# A nanobody against a bacterial helicase-related protein

The surface this nanobody covers takes in a helix, several strands and the loops around them, with both hydrophobic and charged side chains. It belongs to a bacterial helicase-related protein, of which the sequence here may be a single domain. Every structure and outcome below reflects a computer model's picture of the interface, and none is measured in a laboratory.

Target sequence: QRKTSFPLLIFLPEISKGQQFVAILEREFPDEKIGFVSSQTENRLEIVQGFRDRTITILVSTTILERGVTFPMVDVMVVQAN

Starting nanobody: QVQLQESGGGLVQAGGSLRLSCAASGRTSSVKVVAWFRQTPGKEREFVAAIGARVGSTLYADSVKGRLTISRGNAKNTVSLQMNVLKPDDTAVYYCAAISLPRGRFSVYWGQGTQVTVSS

Computed backbone of the complex, before any changes:
């Protein structure tokens, strides 16, 4: 079985499902800083920078992050909702 | 550290029911979220449902809401997906996934999948 490890990046295309998933994560990981990014997020670059410097340890994104951004030691769980 | 095994897949007629199970072994106390995904050939994995281990909050994809129920299974360290009123569009390989936090590090584990086939 495949093991992947943190920081954790989750792609979930639907904004409403992304927000609901963040709520589950916040309840299950109360001590973690969880970020959410969509195409409508005004401070997207600030949130992505927080993920790069690990002040945000789980990032849920409903959109493709900007080109040129690399996340060493990051696992990706791709979640696609129809 | 965590191994997942799905079971309960099979062939069923449209309108029928199946119950899938995801059995976890290993360091299961660190598992915080269990989710089900499904995949048809040529498509990316699609989210189906998730359940939080601590609070038990659930989330469902719109395509399955009202027909599928995720819950804790009767056996220790199991999560079940009750699938009712199945449609041909539900045909897929179903995977369970677990998000864990052993010693402050996140890990995501995947099972090997179980086939569900719904005939018209």
């Amino acid at each position: 079985q495949r093991k992947t490890s943190f920081p954790l990046l989750i792609f979930l295309p639907e904004i409403s499902k992304g927000q609901q998933f963040v709520a589950i994560l916040e309840r299950e990981f109360p001590d973690e800083k969880i970020g959410f990014v969509s195409s409508q997020t005004e401070n997207r670059l600030e949130i992505v920078q927080g993920f790069r410097d690990r002040t945000i340890t789980i990032l849920v994104s409903t959109t493709i992050l900007e080109r040129g951004v690399t996340f060493p030691m990051v696992d990706v769980m791709v979640v696609q909702a129809n | 550290q965590v191994q997942l095994q799905e079971s309960g897949g099979g062939l069923v007629q449209a309108g029928g029911s199946l119950r899938l199970s995801c059995a976890a072994s290993g360091r299961t106390s660190s598992v915080k979220v269990v989710a089900w995904f499904r995949q048809t050939p040529g498509k990316e994995r699609e989210f189906v449902a998730a359940i939080g281990a601590r609070v038990g909050s659930t989330l469902y994809a719109d395509s399955v809401k009202g027909r599928l129920t995720i819950s804790r299974g009767n056996a220790k360290n199991t999560v079940s997906l009750q699938m009712n009123v199945l449609k041909p569009d539900d045909t897929a390989v179903y995977y369970c996934a677990a998000i864990s936090l052993p010693r402050g590090r996140f890990s995501v584990y995947w099972g090997q999948g179980t086939q569900v086939t719904v005939s018209s």

Numbering runs sequentially along each chain and follows no antibody scheme. Each round mutates the current lead, at first the starting nanobody, and is judged against it. Mutated residues always belong to the binder, and the residues they touch belong to the target.

## The CDR loops

Round 1. What do L59M in CDR2 and F106P and S107E in CDR3 do? The starting nanobody has no reliable pose, so the old residues have no known partners.

Result: Predicted binding is essentially unchanged. The pose remains uncertain, and the mutations are not kept.

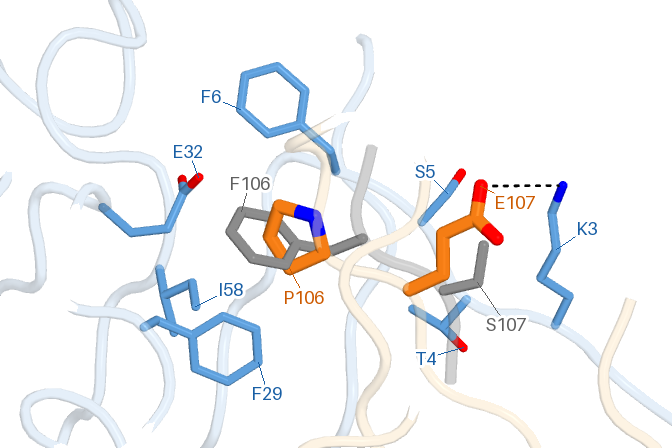
F106P and S107E near target K3, F6 and F29, with old side chains gray, new ones orange and target residues blue. Dashes in these pictures mark polar contacts in a single prediction; some don't hold up in repeat predictions, and the text doesn't count them.

Round 2. How does K32T fare, shortening a CDR1 lysine whose contacts are likewise unknown?

Result: Computed binding goes down, and the lysine stays. With neither design reliably placed, contacts offer no explanation.

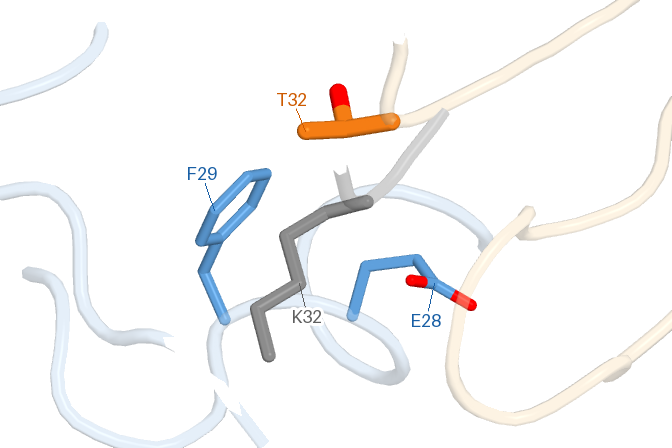
K32T beside target E28 and F29.

Round 3. What if G52H, V55Y and G104L add bulk to CDR2 and CDR3, again at positions without known partners?

Result: The variant is predicted to bind more weakly and is dropped. Its placement is too doubtful to suggest why.

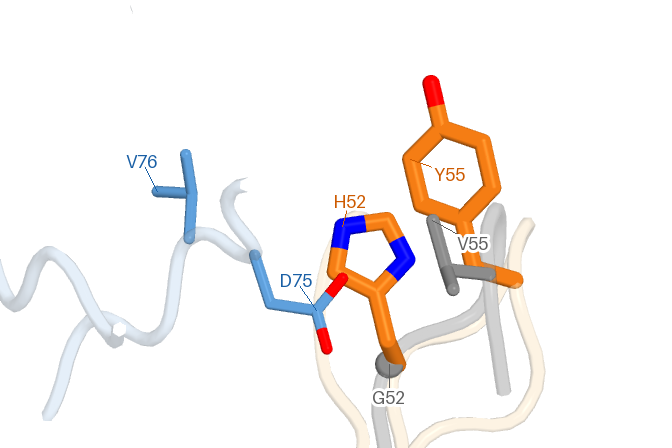
An overlay of G52H and V55Y near target D75 and V76.

Round 4. What happens when V55S alone gives that unplaced CDR2 valine's position a hydroxyl group?

Result: The mutation is expected to enhance affinity, and this becomes the current lead. A defined pose appears, with S55 resting against target R27 and hydrogen-bonding to E28 through both backbone and side chain. A small hydrogen-bond donor probably suits this charged end of the helix better than valine, which has no polar side-chain group.

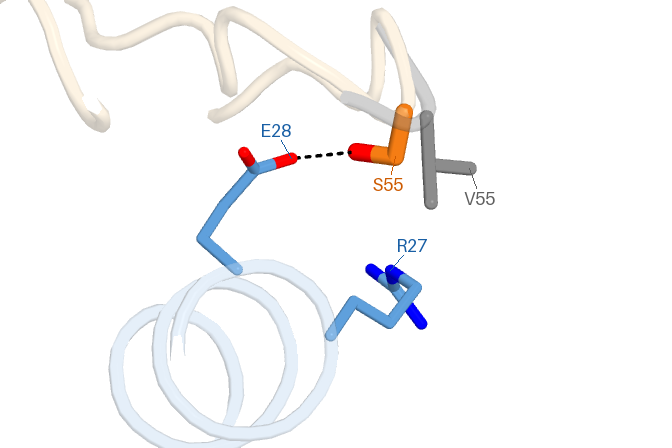
V55S with target R27 and E28.

## CDR3 and the target's N-terminal loop

Round 5. T58, R103 and S107 only graze target I24, T4 and D75, respectively. What comes of T58G, R103L and S107N?

Result: Predicted binding is reduced, so the current lead stands. G58 still brushes I24, L103 has no stable partner, and N107 skims K3, T4 and S5. Elsewhere, binder K65 comes close to the similarly charged target K17, and binder E44 leaves target Q80. These shifts may matter more than the faint contacts at the mutated sites.

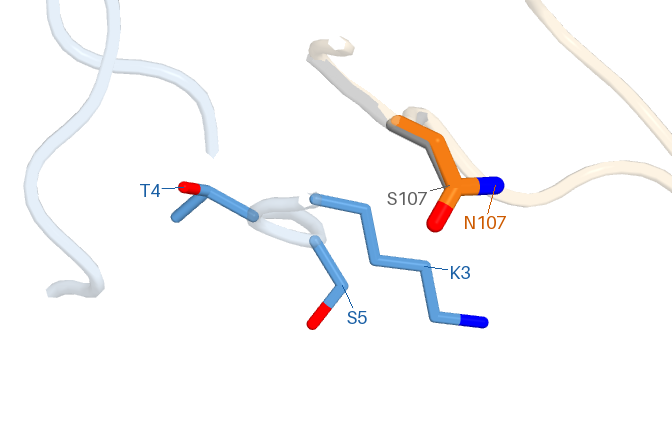
An overlay of S107N near target K3, T4 and S5.

Round 6. What about R54S, G104R and S107T? R54 hydrogen-bonds to target E28 through its backbone, G104 does the same with S5, and S107 lightly touches D75.

Result: This design is predicted to bind more tightly and takes over as the current lead. S54 adds a side-chain hydrogen bond to E28. R104 lies along K3 and S5, hydrogen-bonds to both and pairs its backbone with F6, while T107 still grazes D75. The new polar contacts plausibly help, though no single mutation can be credited.

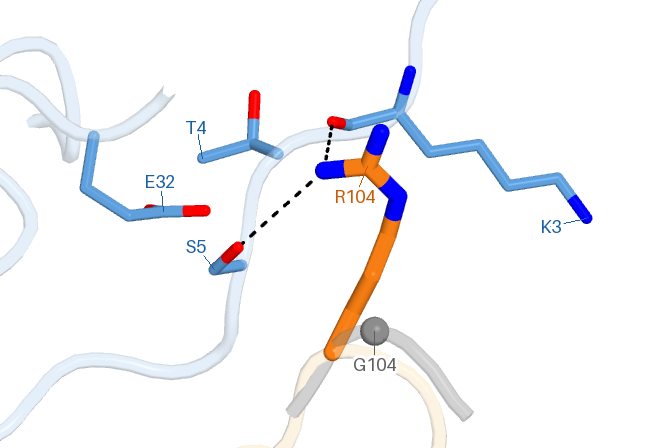
G104R with target K3, T4, S5 and E32.

Round 7. V33 rests on target E28, S57 meets I24 and hydrogen-bonds to R27, and R104 holds the N-terminal loop. How do V33M, S57V and R104F fare?

Result: Computed binding falls sharply, no dependable pose remains, and the variant is discarded. Valine and phenylalanine cannot form the side-chain hydrogen bonds of the residues they replace, which may contribute.

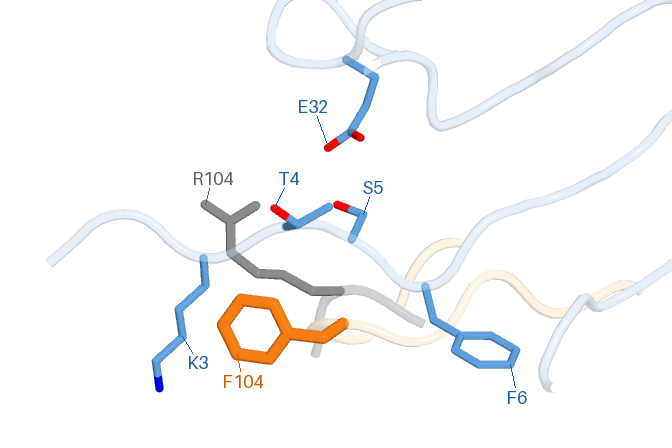
An overlay of R104F near target K3, S5 and F6.

## Around target E28 and F29

Round 8. What follows from K32R, V33I and A53L? K32 leans on target F29, V33 touches E28, and the backbone of A53 hydrogen-bonds to E28.

Result: Predicted binding is improved, and all three enter the current lead. R32 adds a salt bridge to E28, I33 reaches I24 and L25 as well as E28, and L53 keeps the backbone bond. Binder L59 also settles on target K17, and binder I99 on F21. Fuller coverage of the helix is a likely reason, with the credit shared.

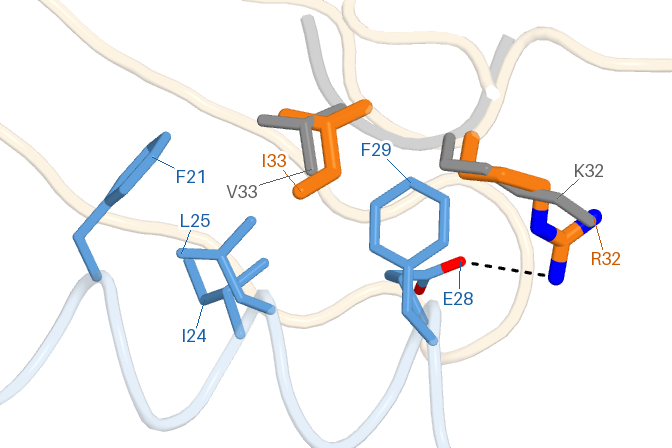
V33I and K32R with target F21, I24, L25, E28 and F29.

Round 9. In CDR3, L101 contacts target F29 and E32, R104 touches K3 and pairs backbones with F6, and V108 sits on L8. What do L101F, R104I and V108K do?

Result: The set is expected to reduce affinity and is left behind. F101 keeps only F29, I104 hardly reaches F6, and K108 finds no lasting partner. Binder F106 also loses its own backbone bond to F6. CDR3 seems to loosen its hold, and a lysine is probably a poor match for hydrophobic L8.

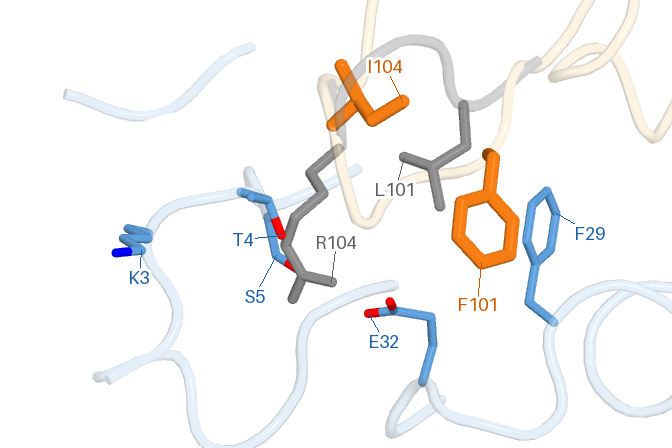
R104I and L101F with target K3, S5, F29 and E32.

Round 10. What is the effect of R32Y, I99P and R105N? R32 engages target E28 and F29, I99 lies against F21 and F29, and R105 rests on F6.

Result: The variant is predicted to bind far worse and cannot be placed reliably, so the current lead stays. Tyrosine cannot form the salt bridge, and proline may distort CDR3 where it meets the aromatic rings, but these are only inferences.

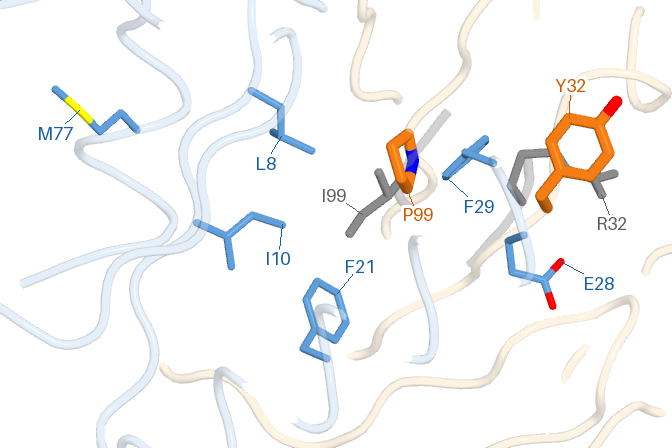
R32Y and I99P near target L8, F21, E28 and F29.

Round 11. The backbone of S54 bonds to target E28, L59 spans K17, Q20 and F21, and R105 touches F6. What happens with S54P, L59V and R105L?

Result: Predicted binding is greatly reduced, the pose becomes uncertain, and nothing is kept. Proline lacks the backbone NH that could donate a bond to E28, and valine may be too short to span the helix face.

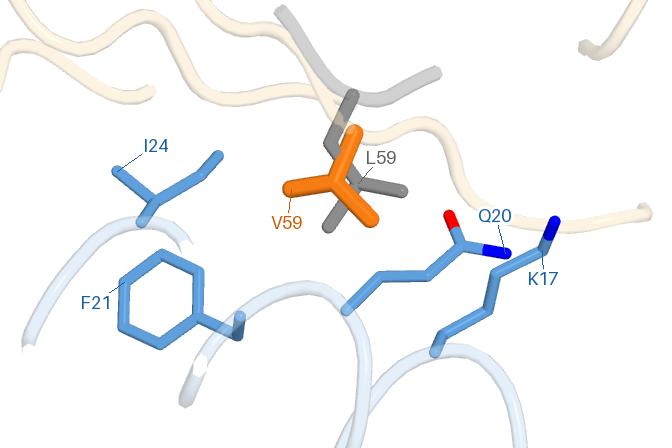
L59V with target K17, Q20, F21 and I24.

Round 12. How do R32K, S54R and S57D perform? R32 contacts target E28 and F29, S54 makes its backbone bond to E28, and S57 now just brushes I24 and R27.

Result: Computed binding goes down, leaving the current lead in place. D57 gains a salt bridge to R27 and R54 keeps the backbone bond, but K32 touches only F29. Binder L53 loses its bond to E28 and binder I99 leaves F21, perhaps because a long side chain at 54 unsettles the loop.

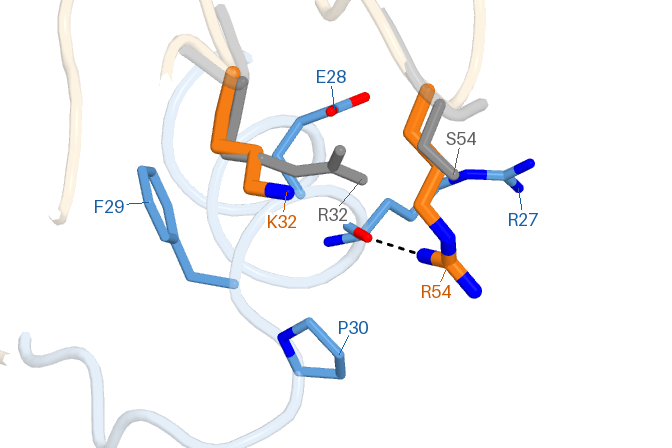
R32K and S54R with target R27, E28 and F29.

Round 13. What about R32S, L59P and R104F, replacing the partners of target E28 and F29, of K17, Q20 and F21, and of K3 and F6, respectively?

Result: The variant is predicted to bind much more weakly and is set aside without a trustworthy pose. Proline could disrupt the backbone at 59, but all three loops change at once, so the cause stays open.

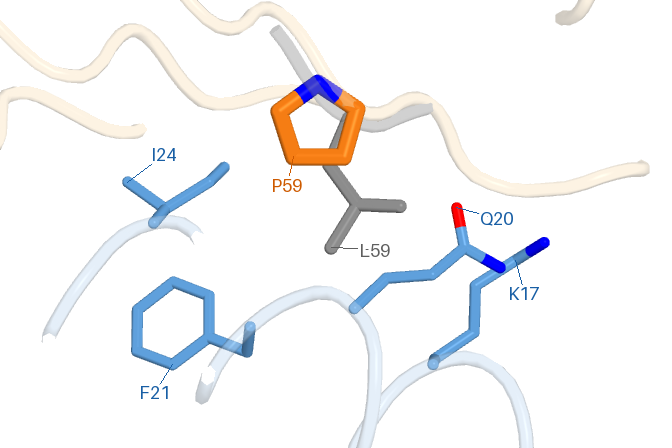
An overlay of L59P near target K17, Q20, F21 and I24.

Round 14. The backbones of L53 and S54 bond to target E28. F106 nestles among residues including P7, L8, F29, E32 and I58, and pairs backbones with F6. What do L53V, S54D and F106L bring?

Result: They are expected to reduce affinity steeply and are not adopted. V53 scarcely reaches E28, and D54 keeps its backbone bond but puts a negative charge beside that glutamate. L106 fills less of the pocket, and both it and binder R104 lack the backbone pairing with F6. Repulsion and poorer packing may both contribute.

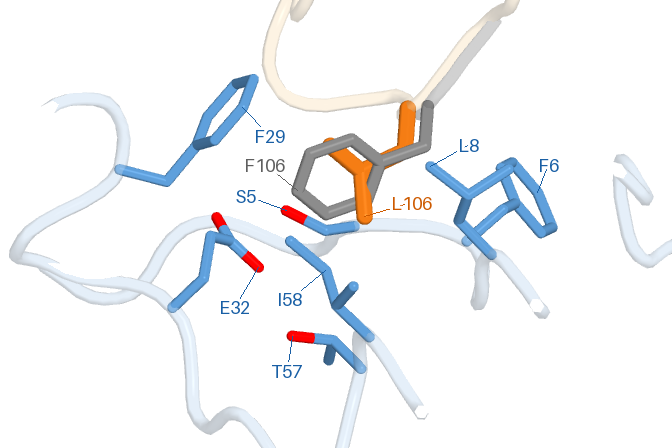
F106L among target F6, L8, F29, E32 and I58.

## The helix face and nearby strands

Round 15. What if R32K and S57D come with P102Y? R32 contacts target E28 and F29, S57 grazes I24 and R27, and P102 has no stable partner.

Result: The design is predicted to bind better and becomes the current lead. K32 keeps F29, while D57 lies against I24 and R27 and forms a salt bridge with the arginine. Binder I99 gains target L8, and V108 shifts from L8 to M77. Y102 has no lasting contact, so any effect it has is probably indirect. Round 12 also carried R32K and S57D, so the different outcome traces to keeping S54, adding Y102, or both.

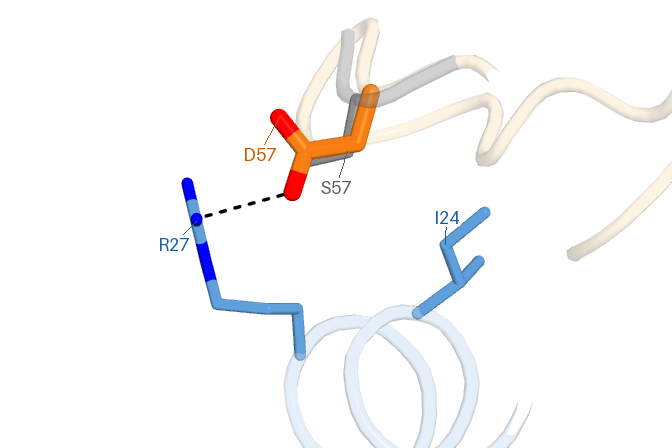
S57D with target I24 and R27.

Round 16. I33 covers target F21, I24, L25 and E28, L53 bonds to E28 through its backbone, and F106 fills the pocket by L8 and F29. How do I33A, L53K and F106Q fare?

Result: Computed binding drops a long way, and the current lead is retained. A33 has no stable contact, although K53 keeps the backbone bond. Q106 hydrogen-bonds to E32 and T57 but loses the backbone pairing with F6. The new polar bonds apparently cannot make up for the lost hydrophobic bulk.

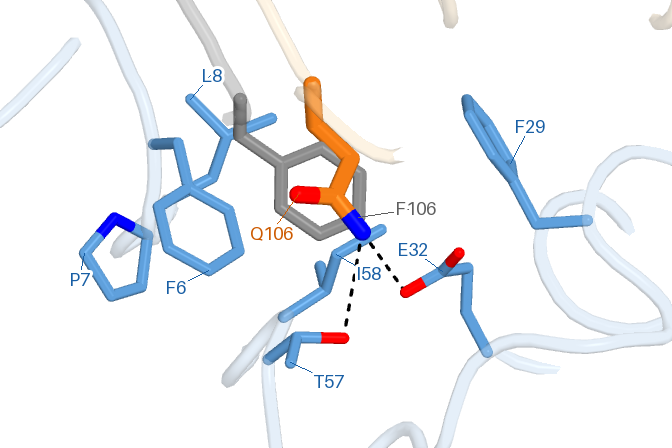
F106Q among target F6, L8, F29, E32 and T57.

Round 17. What comes of I33N, S54Y and R105K, where I33 lies on the helix face, S54 hydrogen-bonds to target E28 and R105 rests on F6?

Result: This variant is predicted to bind far more weakly, has no reliable pose and is dropped. Asparagine is probably too polar for F21, I24 and L25, and tyrosine may be too large for the serine's place.

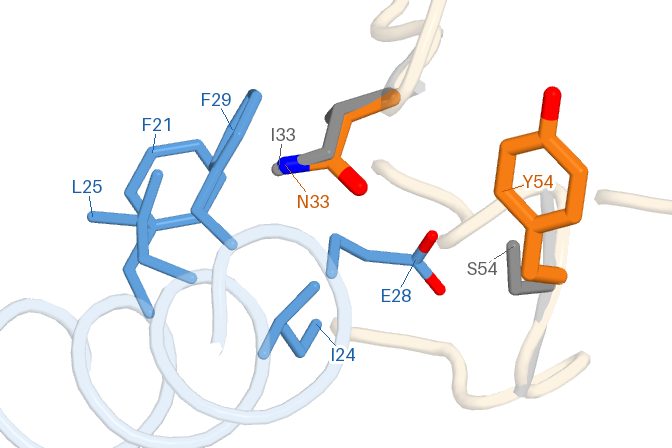
An overlay of I33N and S54Y near target F21, I24, L25 and E28.

Round 18. L53 and S55 hydrogen-bond to target E28, and D57 forms a salt bridge with R27. What do L53Y, S55W and D57R do?

Result: Predicted binding is reduced, and the mutations are not carried forward. Y53 keeps the backbone bond, but W55 only leans on R27 and loses the bonds to E28. R57 sets a positive charge beside R27. Both the missing bonds and the repulsion are plausible costs.

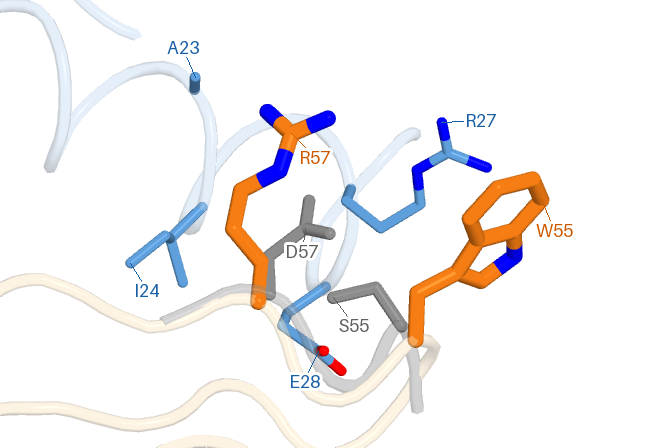
D57R and S55W with target I24, R27 and E28.

Round 19. What follows from D57W, I99M and R104I? D57 meets target I24 and R27, I99 contacts L8, F21, F29 and M77, and R104 now only skims K3, S5 and F6.

Result: The combination is expected to reduce affinity greatly, so the current lead holds. W57 lies on A23 and I24 without a salt bridge, M99 trades F29 and M77 for I10 and L25, and I104 just grazes F6. As in round 9, which also includes R104I, binder F106 loses its backbone bond to F6, hinting that position 104 helps shape the loop.

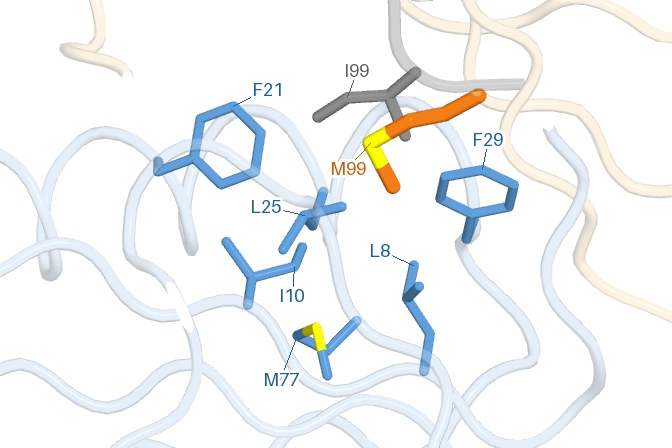
I99M among target L8, I10, F21, L25, F29 and M77.

## What this target wants from a binder

The best design is the one from round 15, carrying V33I, A53L, R54S, V55S, S57D, P102Y, G104R and S107T. It is predicted to bind far more tightly than the starting nanobody, though its modelled interface is only moderately certain.

Final sequence: QVQLQESGGGLVQAGGSLRLSCAASGRTSSVKIVAWFRQTPGKEREFVAAIGLSSGDTLYADSVKGRLTISRGNAKNTVSLQMNVLKPDDTAVYYCAAISLYRRRFTVYWGQGTQVTVSS

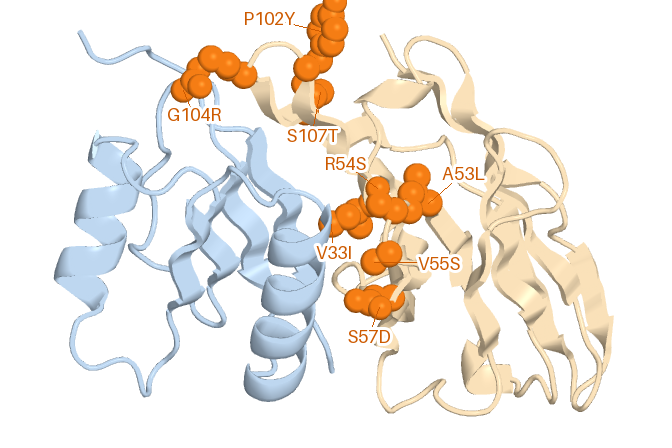
The whole final complex, with the target pale blue, the binder pale orange and side chains that differ from the start as orange spheres.

At the charged end of the helix, the predictions favor small hydrogen-bond donors at binder positions 54 and 55, facing target E28, and an aspartate at 57, facing R27. Only V55S among these is tested alone, so the other preferences rest on combined mutations.

On the hydrophobic surface around target L8, F21, I24, L25 and F29, they favor isoleucine at binder positions 33 and 99, leucine at 59, and a phenylalanine at 106 that keeps its backbone paired with target F6. Lysine or arginine at 32 can rest on F29, and arginine is the favored residue at 104. Binder V108 and the framework residues F37 and F47 extend the packing across target L12, M77 and V79.

The predictions argue against like charges beside target R27 or E28, large side chains at binder positions 54 and 55, and prolines at 54, 59 or 99. They also disfavor smaller or polar residues at 33 and 106, and hydrophobic replacements for R104.